# Side-chain replacements in a minibinder against flavodoxin

A phenylalanine set in a loop is the most distinctive residue of this site on flavodoxin, a bacterial electron carrier, here from the Terrabacteria group. The site also includes a proline-bearing loop and an arginine-rich helix. All structures and outcomes below came from comparing computational predictions, and none was measured.

Target sequence: MRALVVYESMFGSTRIIAEAIAIGLSTQGVDVEASEVGTTSPRVEDDIDLLVVGAPTHTFTLSRPQTRSAAADQAAAPLVSTGMGLREWLNKLPRGGDMAVAAFDTHADKKVPGSASRAAHRRLRRRGYRAVLPAECFYVAGMQGPLVDGEIDRARTWGAELAITLQQSHGARATG

Starting binder, 74 residues: DDIDEYEEEIEKLEKKLENDEDAKEDFKDLKKDVEEILKEDNSEDSRKKYEKYMLMFLKDRLGLPNKKFKILIW

Predicted starting complex, target first:
């Protein structure tokens, strides 16, 4: 079983979560790679069984060129993602694949509505992909982090849950 | 009252999104999130708070005056 974790990150929190999810997947025997969205082809290889996408929440949703530019203006150092965002990457993703999908984001506490992961989850579903779990939010204490205590561990656990859930639902699936 | 004014402004501004499919989709997601939160806490203070978030989103996407609102990145 192979997985690809594609992430957008501004100040690093989303990258840390993506890496923790990848670790969680690997604990279940999944061959996994985490890759920054701007350096990742949206023509995902046909032997990928699971695509996990993640992005920071920009004003209740996926980033736009304007919101990425605003992030760059606030930063003292180059952002993690300096190219296209997950919104544009998903628009280039082919329709109707057999690959399973999941979406996550980094987000303010649970009382702030709107999330990049829900926006990504919808876009994946409209492209015909089957989601393994509902979209998931991982929480940051402030706009530039840090991650809330326990969220890295929770991301590891969620990565393992993705693997276990996919393995249960695809037990008859042909091995590559 | 204040809630009715927010709701009227939201409806007015939402119609102005008609030619922006990305903004319409994003706003539909935001509305669903607000509805679910309000099922758990439908107090007047809660409704005012979340309708303000909806107005902030709409003003930002329409390029209207919104100087108290900064682009929030998490």
């Amino acid at each position: 079983m192979r997985a690809l974790v594609v992430y957008e990150s501004m100040f690093g929190s989303t990258r840390i979560i993506a890496e923790a999810i990848a670790i969680g997947l690997s604990t279940q025997g999944v061959d996994v790679e985490a890759s920054e969205v701007g350096t990742t082809s949206p023509r995902v290889e046909d032997d990928i069984d699971l695509l996990v996408v993640g992005a920071p929440t920009h004003t209740f949703t996926l980033s736009r060129p304007q919101t990425r530019s605003a992030a760059a203006d606030q930063a003292a150092a180059p952002l993690v993602s300096t190219g296209m965002g997950l919104r544009e990457w998903l628009n280039k993703l082919p329709r109707g694949g057999d690959m399973a999908v999941a979406a996550f984001d980094t987000h303010a506490d649970k009382k702030v509505p709107g999330s990049a992961s829900r926006a990504a989850h919808r876009r994946l579903r409209r492209r015909g992909y089957r989601a393994v779990l509902p979209a998931e939010c991982f929480y940051v204490a402030g706009m530039q982090g840090p991650l809330v205590d326990g969220e890295i561990d929770r991301a590891r656990t969620w990565g393992a849950e993705l693997a276990i859930t996919l393995q249960q639902s695809h037990g008859a699936r042909a091995t590559g | 009252d204040d809630i009715d004014e927010y709701e009227e402004e939201i409806e007015k501004l939402e119609k102005k999104l008609e030619n922006d499919e990305d903004a319409k989709e994003d706003f539909k997601d935001l509305k669903k999130d607000v509805e679910e939160i309000l099922k758990e806490d439908n107090s007047e203070d809660s409704r005012k708070k979340y309708e303000k978030y909806m107005l902030m989103f709409l003003k930002d996407r329409l390029g209207l005056p919104n100087k108290k609102f900064k682009i929030l990145i998490w």

## 1. L30T and Y53T

Replacements L30T and Y53T left the ranking about the same. Both original binder residues, on helices 2 and 3, lay against target F60 and P113. T30 still reached P113 and T53 still reached F60, which may explain why smaller side chains were tolerated. The starting design was retained.

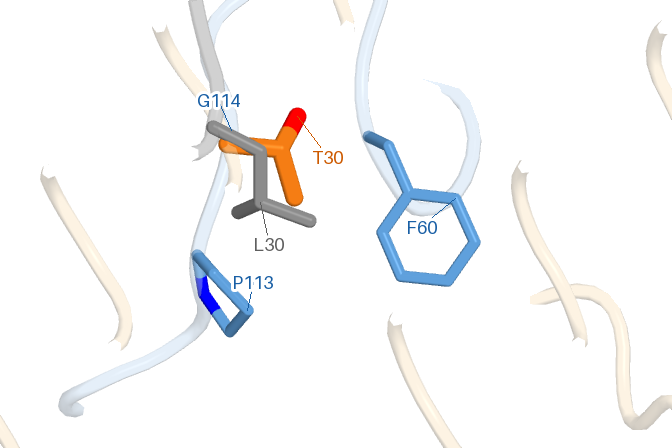
Binder L30T, with the old side chain in gray, the new one in orange and target F60, P113 and G114 in blue. In every panel, a dashed line is a polar contact in that particular model; the text goes by what most predictions agree on, which may be fewer bonds.

## 2. D26N and D33Y

With D26N and D33Y, the modelled interaction became far weaker. On binder helix 2, D26 had hydrogen-bonded to target T61 and paired with R87, while D33 had engaged target R118, P113 and the G114 backbone. The mutant could not be placed reliably, so lost charge pairing is only a plausible cause.

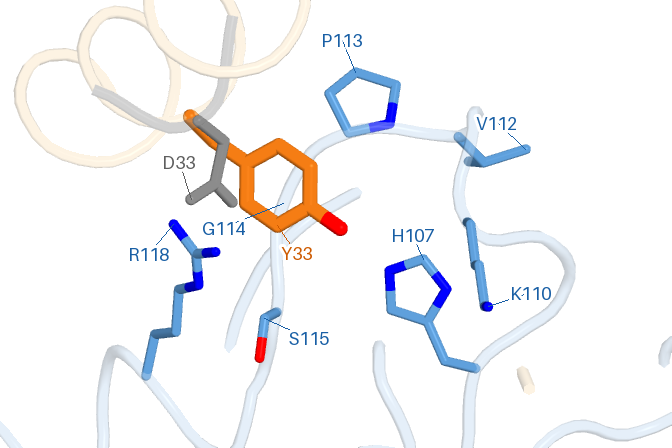
Binder D33Y with target P113, G114 and R118.

## 3. E25L and K49R

The E25L and K49R mutant ranked level with the start. Binder L25 exchanged a salt bridge to target R126 for packing against R122, suggesting that this bridge was dispensable. Neither side chain at binder position 49 made lasting contact with the target.

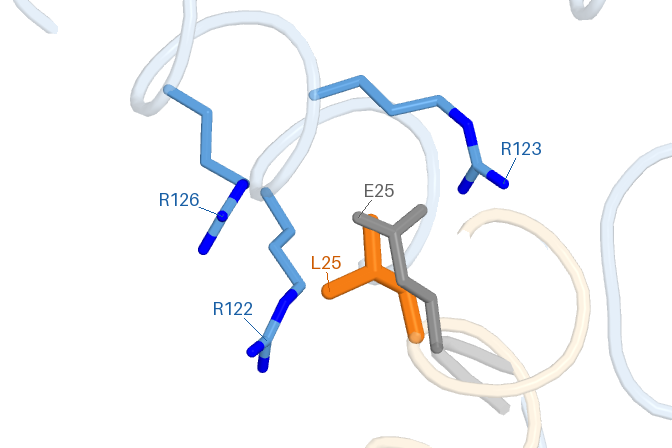
Binder E25L with target R122, R123 and R126.

## 4. D26Q, Y50H and I73L

Together, D26Q, Y50H and I73L ranked lower than the start. Binder Q26 kept the hydrogen bond to target T61 but lost the R87 salt bridge, whereas H50 preserved the tyrosine's contacts. In the binder's tail, L73 touched target A70 instead of M10, and its neighbours lost some contact with target T59 and T67. Either region could have been responsible.

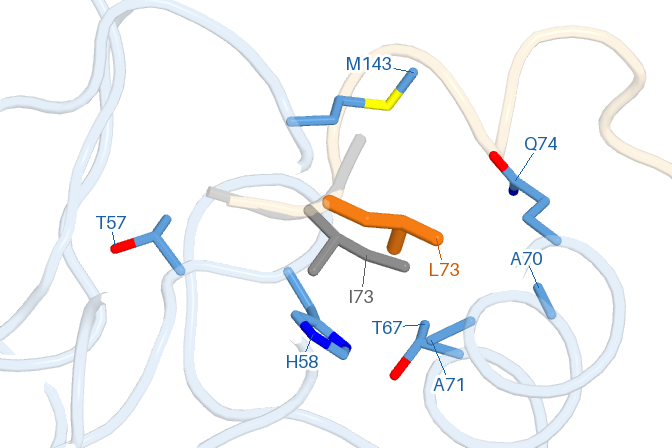
Binder I73L with target H58, A70 and A71.

## 5. D26H, L72Y and I73T

Combining D26H, L72Y and I73T sent the ranking far lower, and no dependable binding arrangement emerged. Histidine removed the charge facing target R87, while threonine put a smaller, polar group where binder I73 had met target M10, H58 and A71. The separate effects could not be resolved.

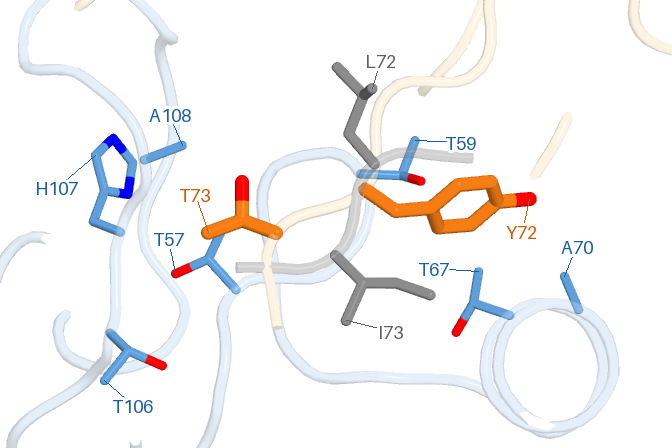
Binder I73T and L72Y with target T57, T59 and A70.

## 6. D22Y, D26W and D33Q

The mutant bearing D22Y, D26W and D33Q ranked far below the start. Its position on the target was uncertain. The replaced aspartates had formed salt bridges to target R87, R118 and R123, so the loss of complementary charge, perhaps compounded by aromatic bulk, was a likely cause.

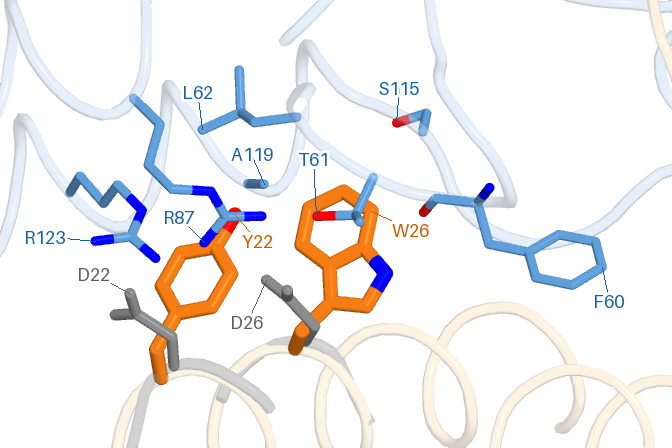
Binder D26W and D22Y, laid onto the earlier design's pose, with target T61, R87 and R123.

## 7. F69L and L72F

F69L with L72F made little difference to the modelled interaction. Binder L69 only grazed target T59, against which the phenylalanine had rested. Binder F72 kept the backbone-to-backbone hydrogen bond with T59, a contact that needs no particular side chain.

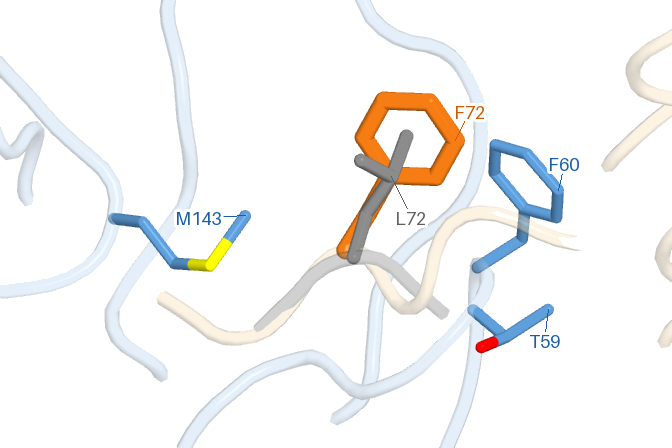
Binder L72F with target T59, F60 and M143.

## 8. K32R and D60N

After K32R and D60N, the ranking held roughly steady. Binder N60 gave up the salt bridge to target R64, and binder R32 approached the similarly charged target R122. Both changes looked unfavorable, but exposed charges, screened by water, may matter little.

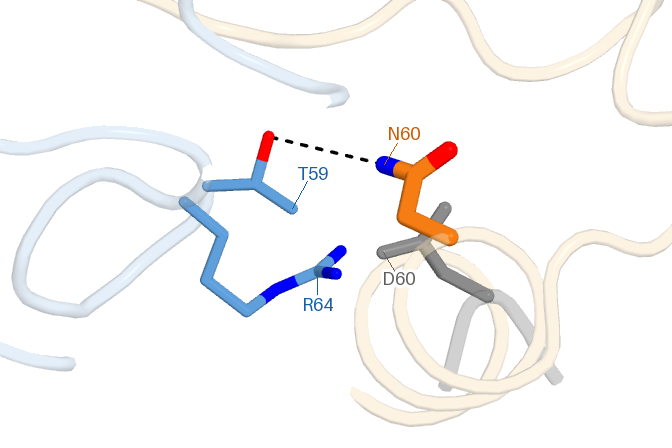
Binder D60N with target T59 and R64.

## 9. D26Y, Y50E and L72Y

Introducing D26Y, Y50E and L72Y weakened the modelled interaction. Binder Y26 hydrogen-bonded to the backbone of target F60 and S115 but offered R87 no charge. Binder E50 lost the hydrogen bond to target K111 and most contact with P113, and binder L30 left target F60, while Y72 kept its backbone pairing. The new bonds apparently did not offset the losses.

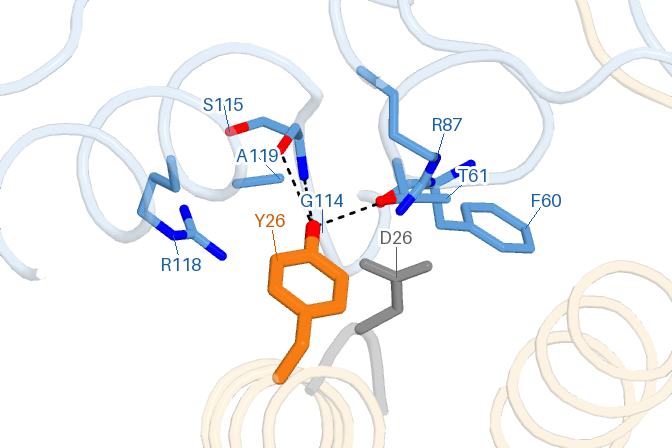
Binder D26Y with target F60, T61, R87 and S115.

## 10. D26K and D29E

The pair D26K and D29E ranked far lower, with no trustworthy placement on the target. Binder E29 conserved its charge, whereas K26 reversed the charge that had faced target R87. Repulsion there is the likelier explanation, though neither replacement had been tried alone.

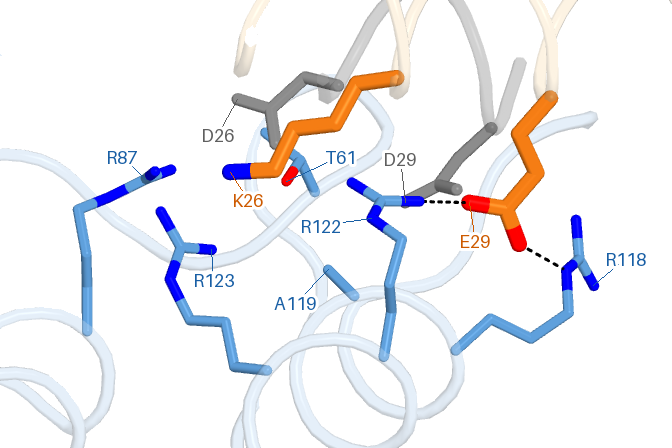
Binder D26K and D29E with target R87, R118 and R122.

## 11. E25D and D26E

With E25D and D26E, the modelled interaction grew stronger. The longer binder E26 kept target T61 and R87 while also reaching A119 and forming a salt bridge with R123. Binder D25 held its bridge to target R126 and settled against R122. Exchanging lengths seemingly fitted the acids better to the arginines, and this mutant became the best design so far.

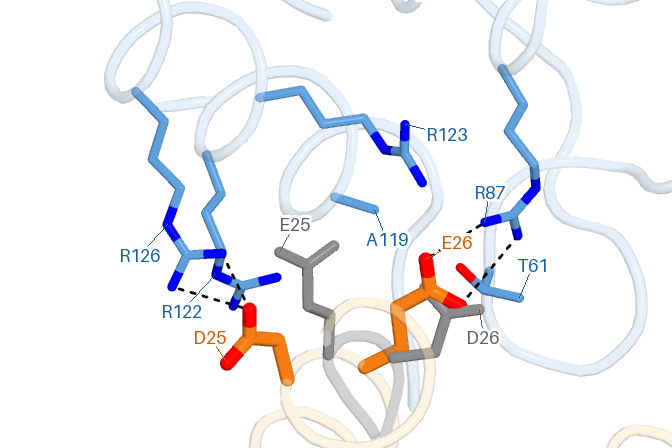
Binder D26E and E25D with target T61, R87, R123 and R126.

## 12. D33E and R61I

Adding D33E and R61I to that design lowered its rank. Binder E33 reproduced the aspartate's contacts. I61 removed a positive charge near target R64 and R87, but no longer lay against R64, instead bonding to it through the backbone. Other contacts disappeared too, including binder I37 with target K111 and binder D60 with target R64, suggesting a wider shift in fit.

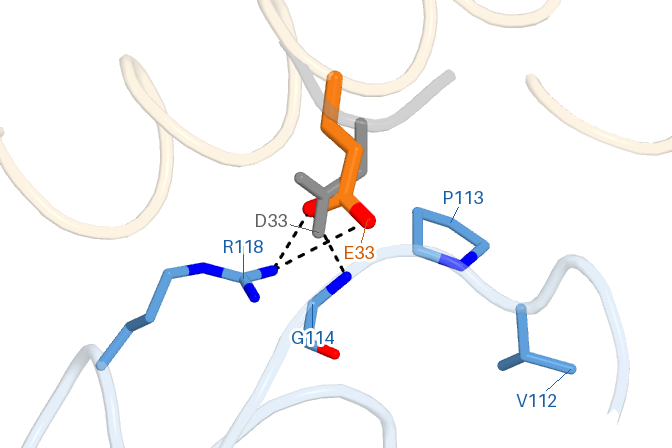
Binder D33E with target P113, G114 and R118.

## 13. D29E and I73F

The D29E and I73F mutant ranked alongside the best design so far and was not carried forward. Binder E29 moved its salt bridge from target R122 to R118. Binder F73 kept target H58 and A71 and spread onto F11, A70, Q74 and M143. The contacts do not explain why this broader footprint brought no gain.

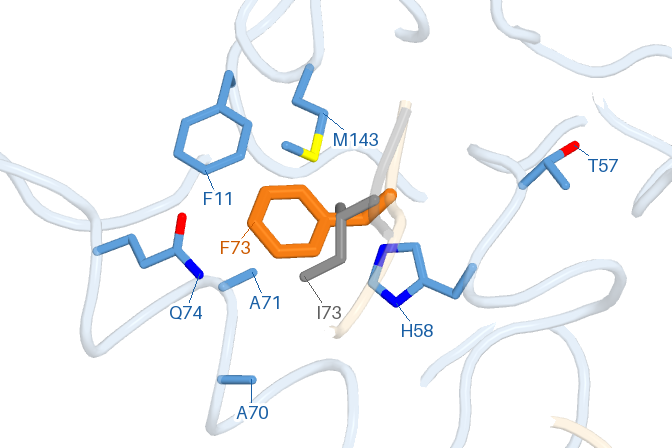
Binder I73F with target F11, H58, Q74 and M143.

## 14. D22N and K70H

D22N and K70H gave a weaker modelled interaction. Binder N22 stayed against target R123 and hydrogen-bonded to R126, but lost the R123 salt bridge. Because binder K70 had only brushed target Q74 and M143 before H70 lost that contact, the missing negative charge seems the more probable cause.

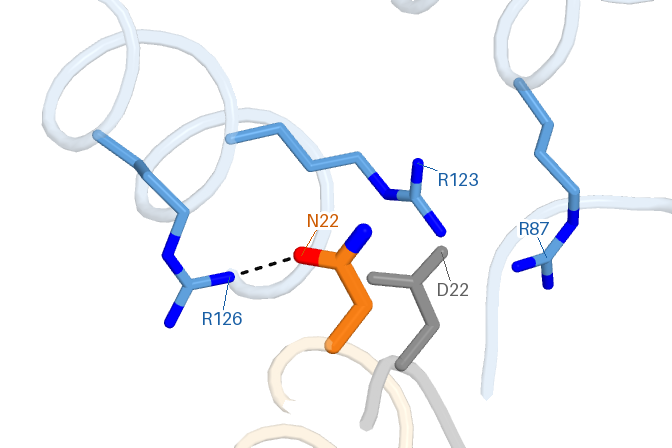
Binder D22N with target R87, R123 and R126.

## 15. E26D and W74L

Pairing E26D with W74L scarcely moved the ranking, and neither was kept. Binder L74 retained the backbone bond to target T57 and packing against H107 and A108, but lost T106, V140, G142 and M143. Binder D26 paired with target R87, R122 and R123, and binder D29 gained R118. Either these bridges compensated, or tryptophan contributed less than its size suggested.

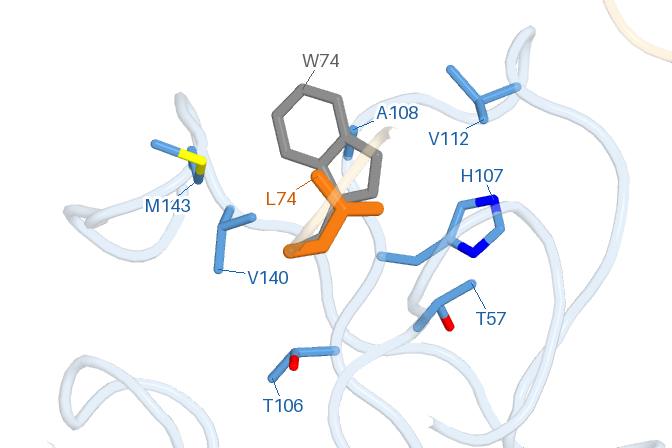
Binder W74L with target T57, H107, A108 and V140.

## 16. D22Q, Y53I and D60W

The combination of D22Q, Y53I and D60W greatly weakened the modelled interaction. Binder Q22 traded the salt bridge to target R123 for a hydrogen bond to R87, while I53 still met target F60 and P113. Binder W60 lost the bridge to target R64 and lay against T59 and T67. Since mutant 8 tolerated losing that bridge, neutralizing position 22 or adding bulk at 60 may have mattered more.

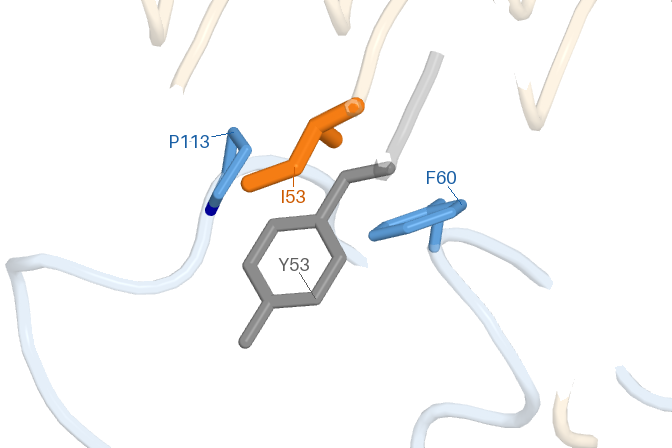
Binder Y53I with target F60 and P113.

## 17. I37F and R61Q

I37F and R61Q ranked higher, and both were carried forward. The binder's F37 ring covered target V112 as well as K111 and P113. Binder Q61 replaced a like-charge encounter with a hydrogen bond to target R64. Elsewhere, binder D25 gained a bridge to target R122, and binder E26 lost its bridge to R87. Fuller packing or the polar amide may have helped; removing the charge with isoleucine had not sufficed in mutant 12.

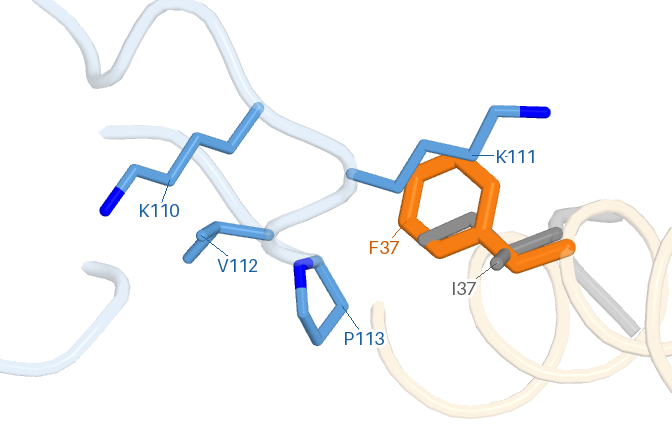
Binder I37F with target K111, V112 and P113.

## 18. K48I, K49R and N66I

Replacements K48I, K49R and N66I strengthened the modelled interaction, and all were kept. Binder I66 rested against target Q66 and hydrogen-bonded to it through the backbone, where asparagine had made no stable contact. Binder D60 exchanged its salt bridge to target R64 for packing there and hydrogen bonds to T59 and Q66. Binder positions 48 and 49 remained without steady contacts, which points to I66 without proving its role.

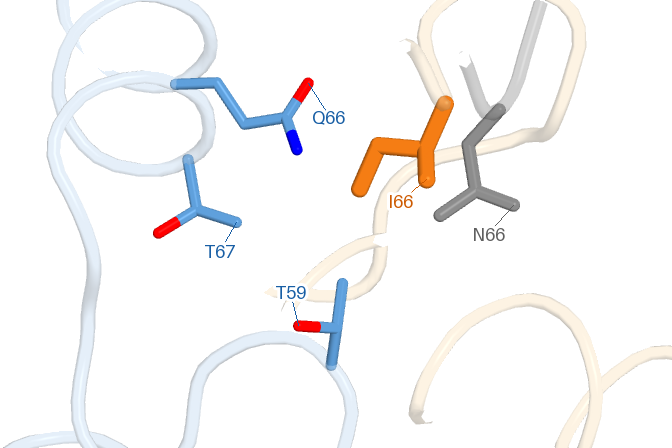
Binder N66I with target T59, Q66 and T67.

## The final design

Mutant 18 was the best overall, carrying E25D, D26E, I37F, K48I, K49R, R61Q and N66I. It ranked far higher than the start, and its interface was predicted with confidence.

Final sequence: DDIDEYEEEIEKLEKKLENDEDAKDEFKDLKKDVEEFLKEDNSEDSRIRYEKYMLMFLKDQLGLPIKKFKILIW

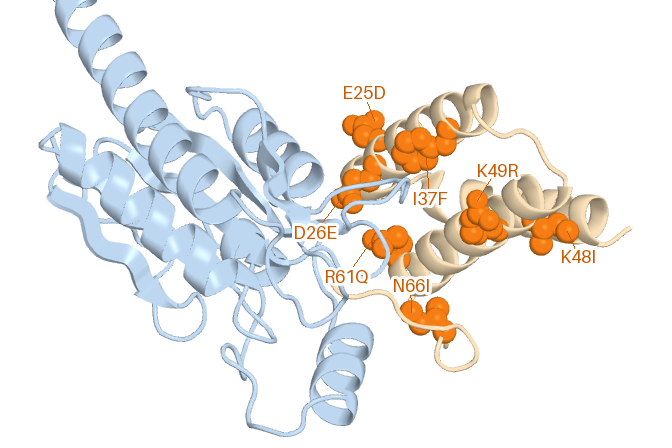
The whole final complex, with the target in pale blue, the binder in pale orange and side chains that differ from the start as orange spheres.

## What this target wants from a binder

The predictions favored an acidic face on binder helix 2, with positions 22, 25, 26, 29 and 33 opposite target R118, R122, R123 and R126. Every mutant lacking an acid at 22, 26 or 33 ranked lower, although each carried other replacements too. Aspartate or glutamate could serve at 26 and 29, and position 25 tolerated leucine.

Binder positions 30, 34, 37, 50, 53 and 57 supplied nonpolar or aromatic cover for target F60 and the K111 to P113 loop, though threonine was tolerated at 30 and 53. The highest-ranked combination had an aromatic ring at 37, a neutral amide at 61 facing target R64, and isoleucine at 66 beside target Q66. Tail positions 72 and 74 paired their backbones with target T59 and T57, and hydrophobic side chains of different sizes were accommodated there.

The predictions argued chiefly against neutral or positive residues at binder positions 22, 26 and 33, even where these offered new hydrogen bonds.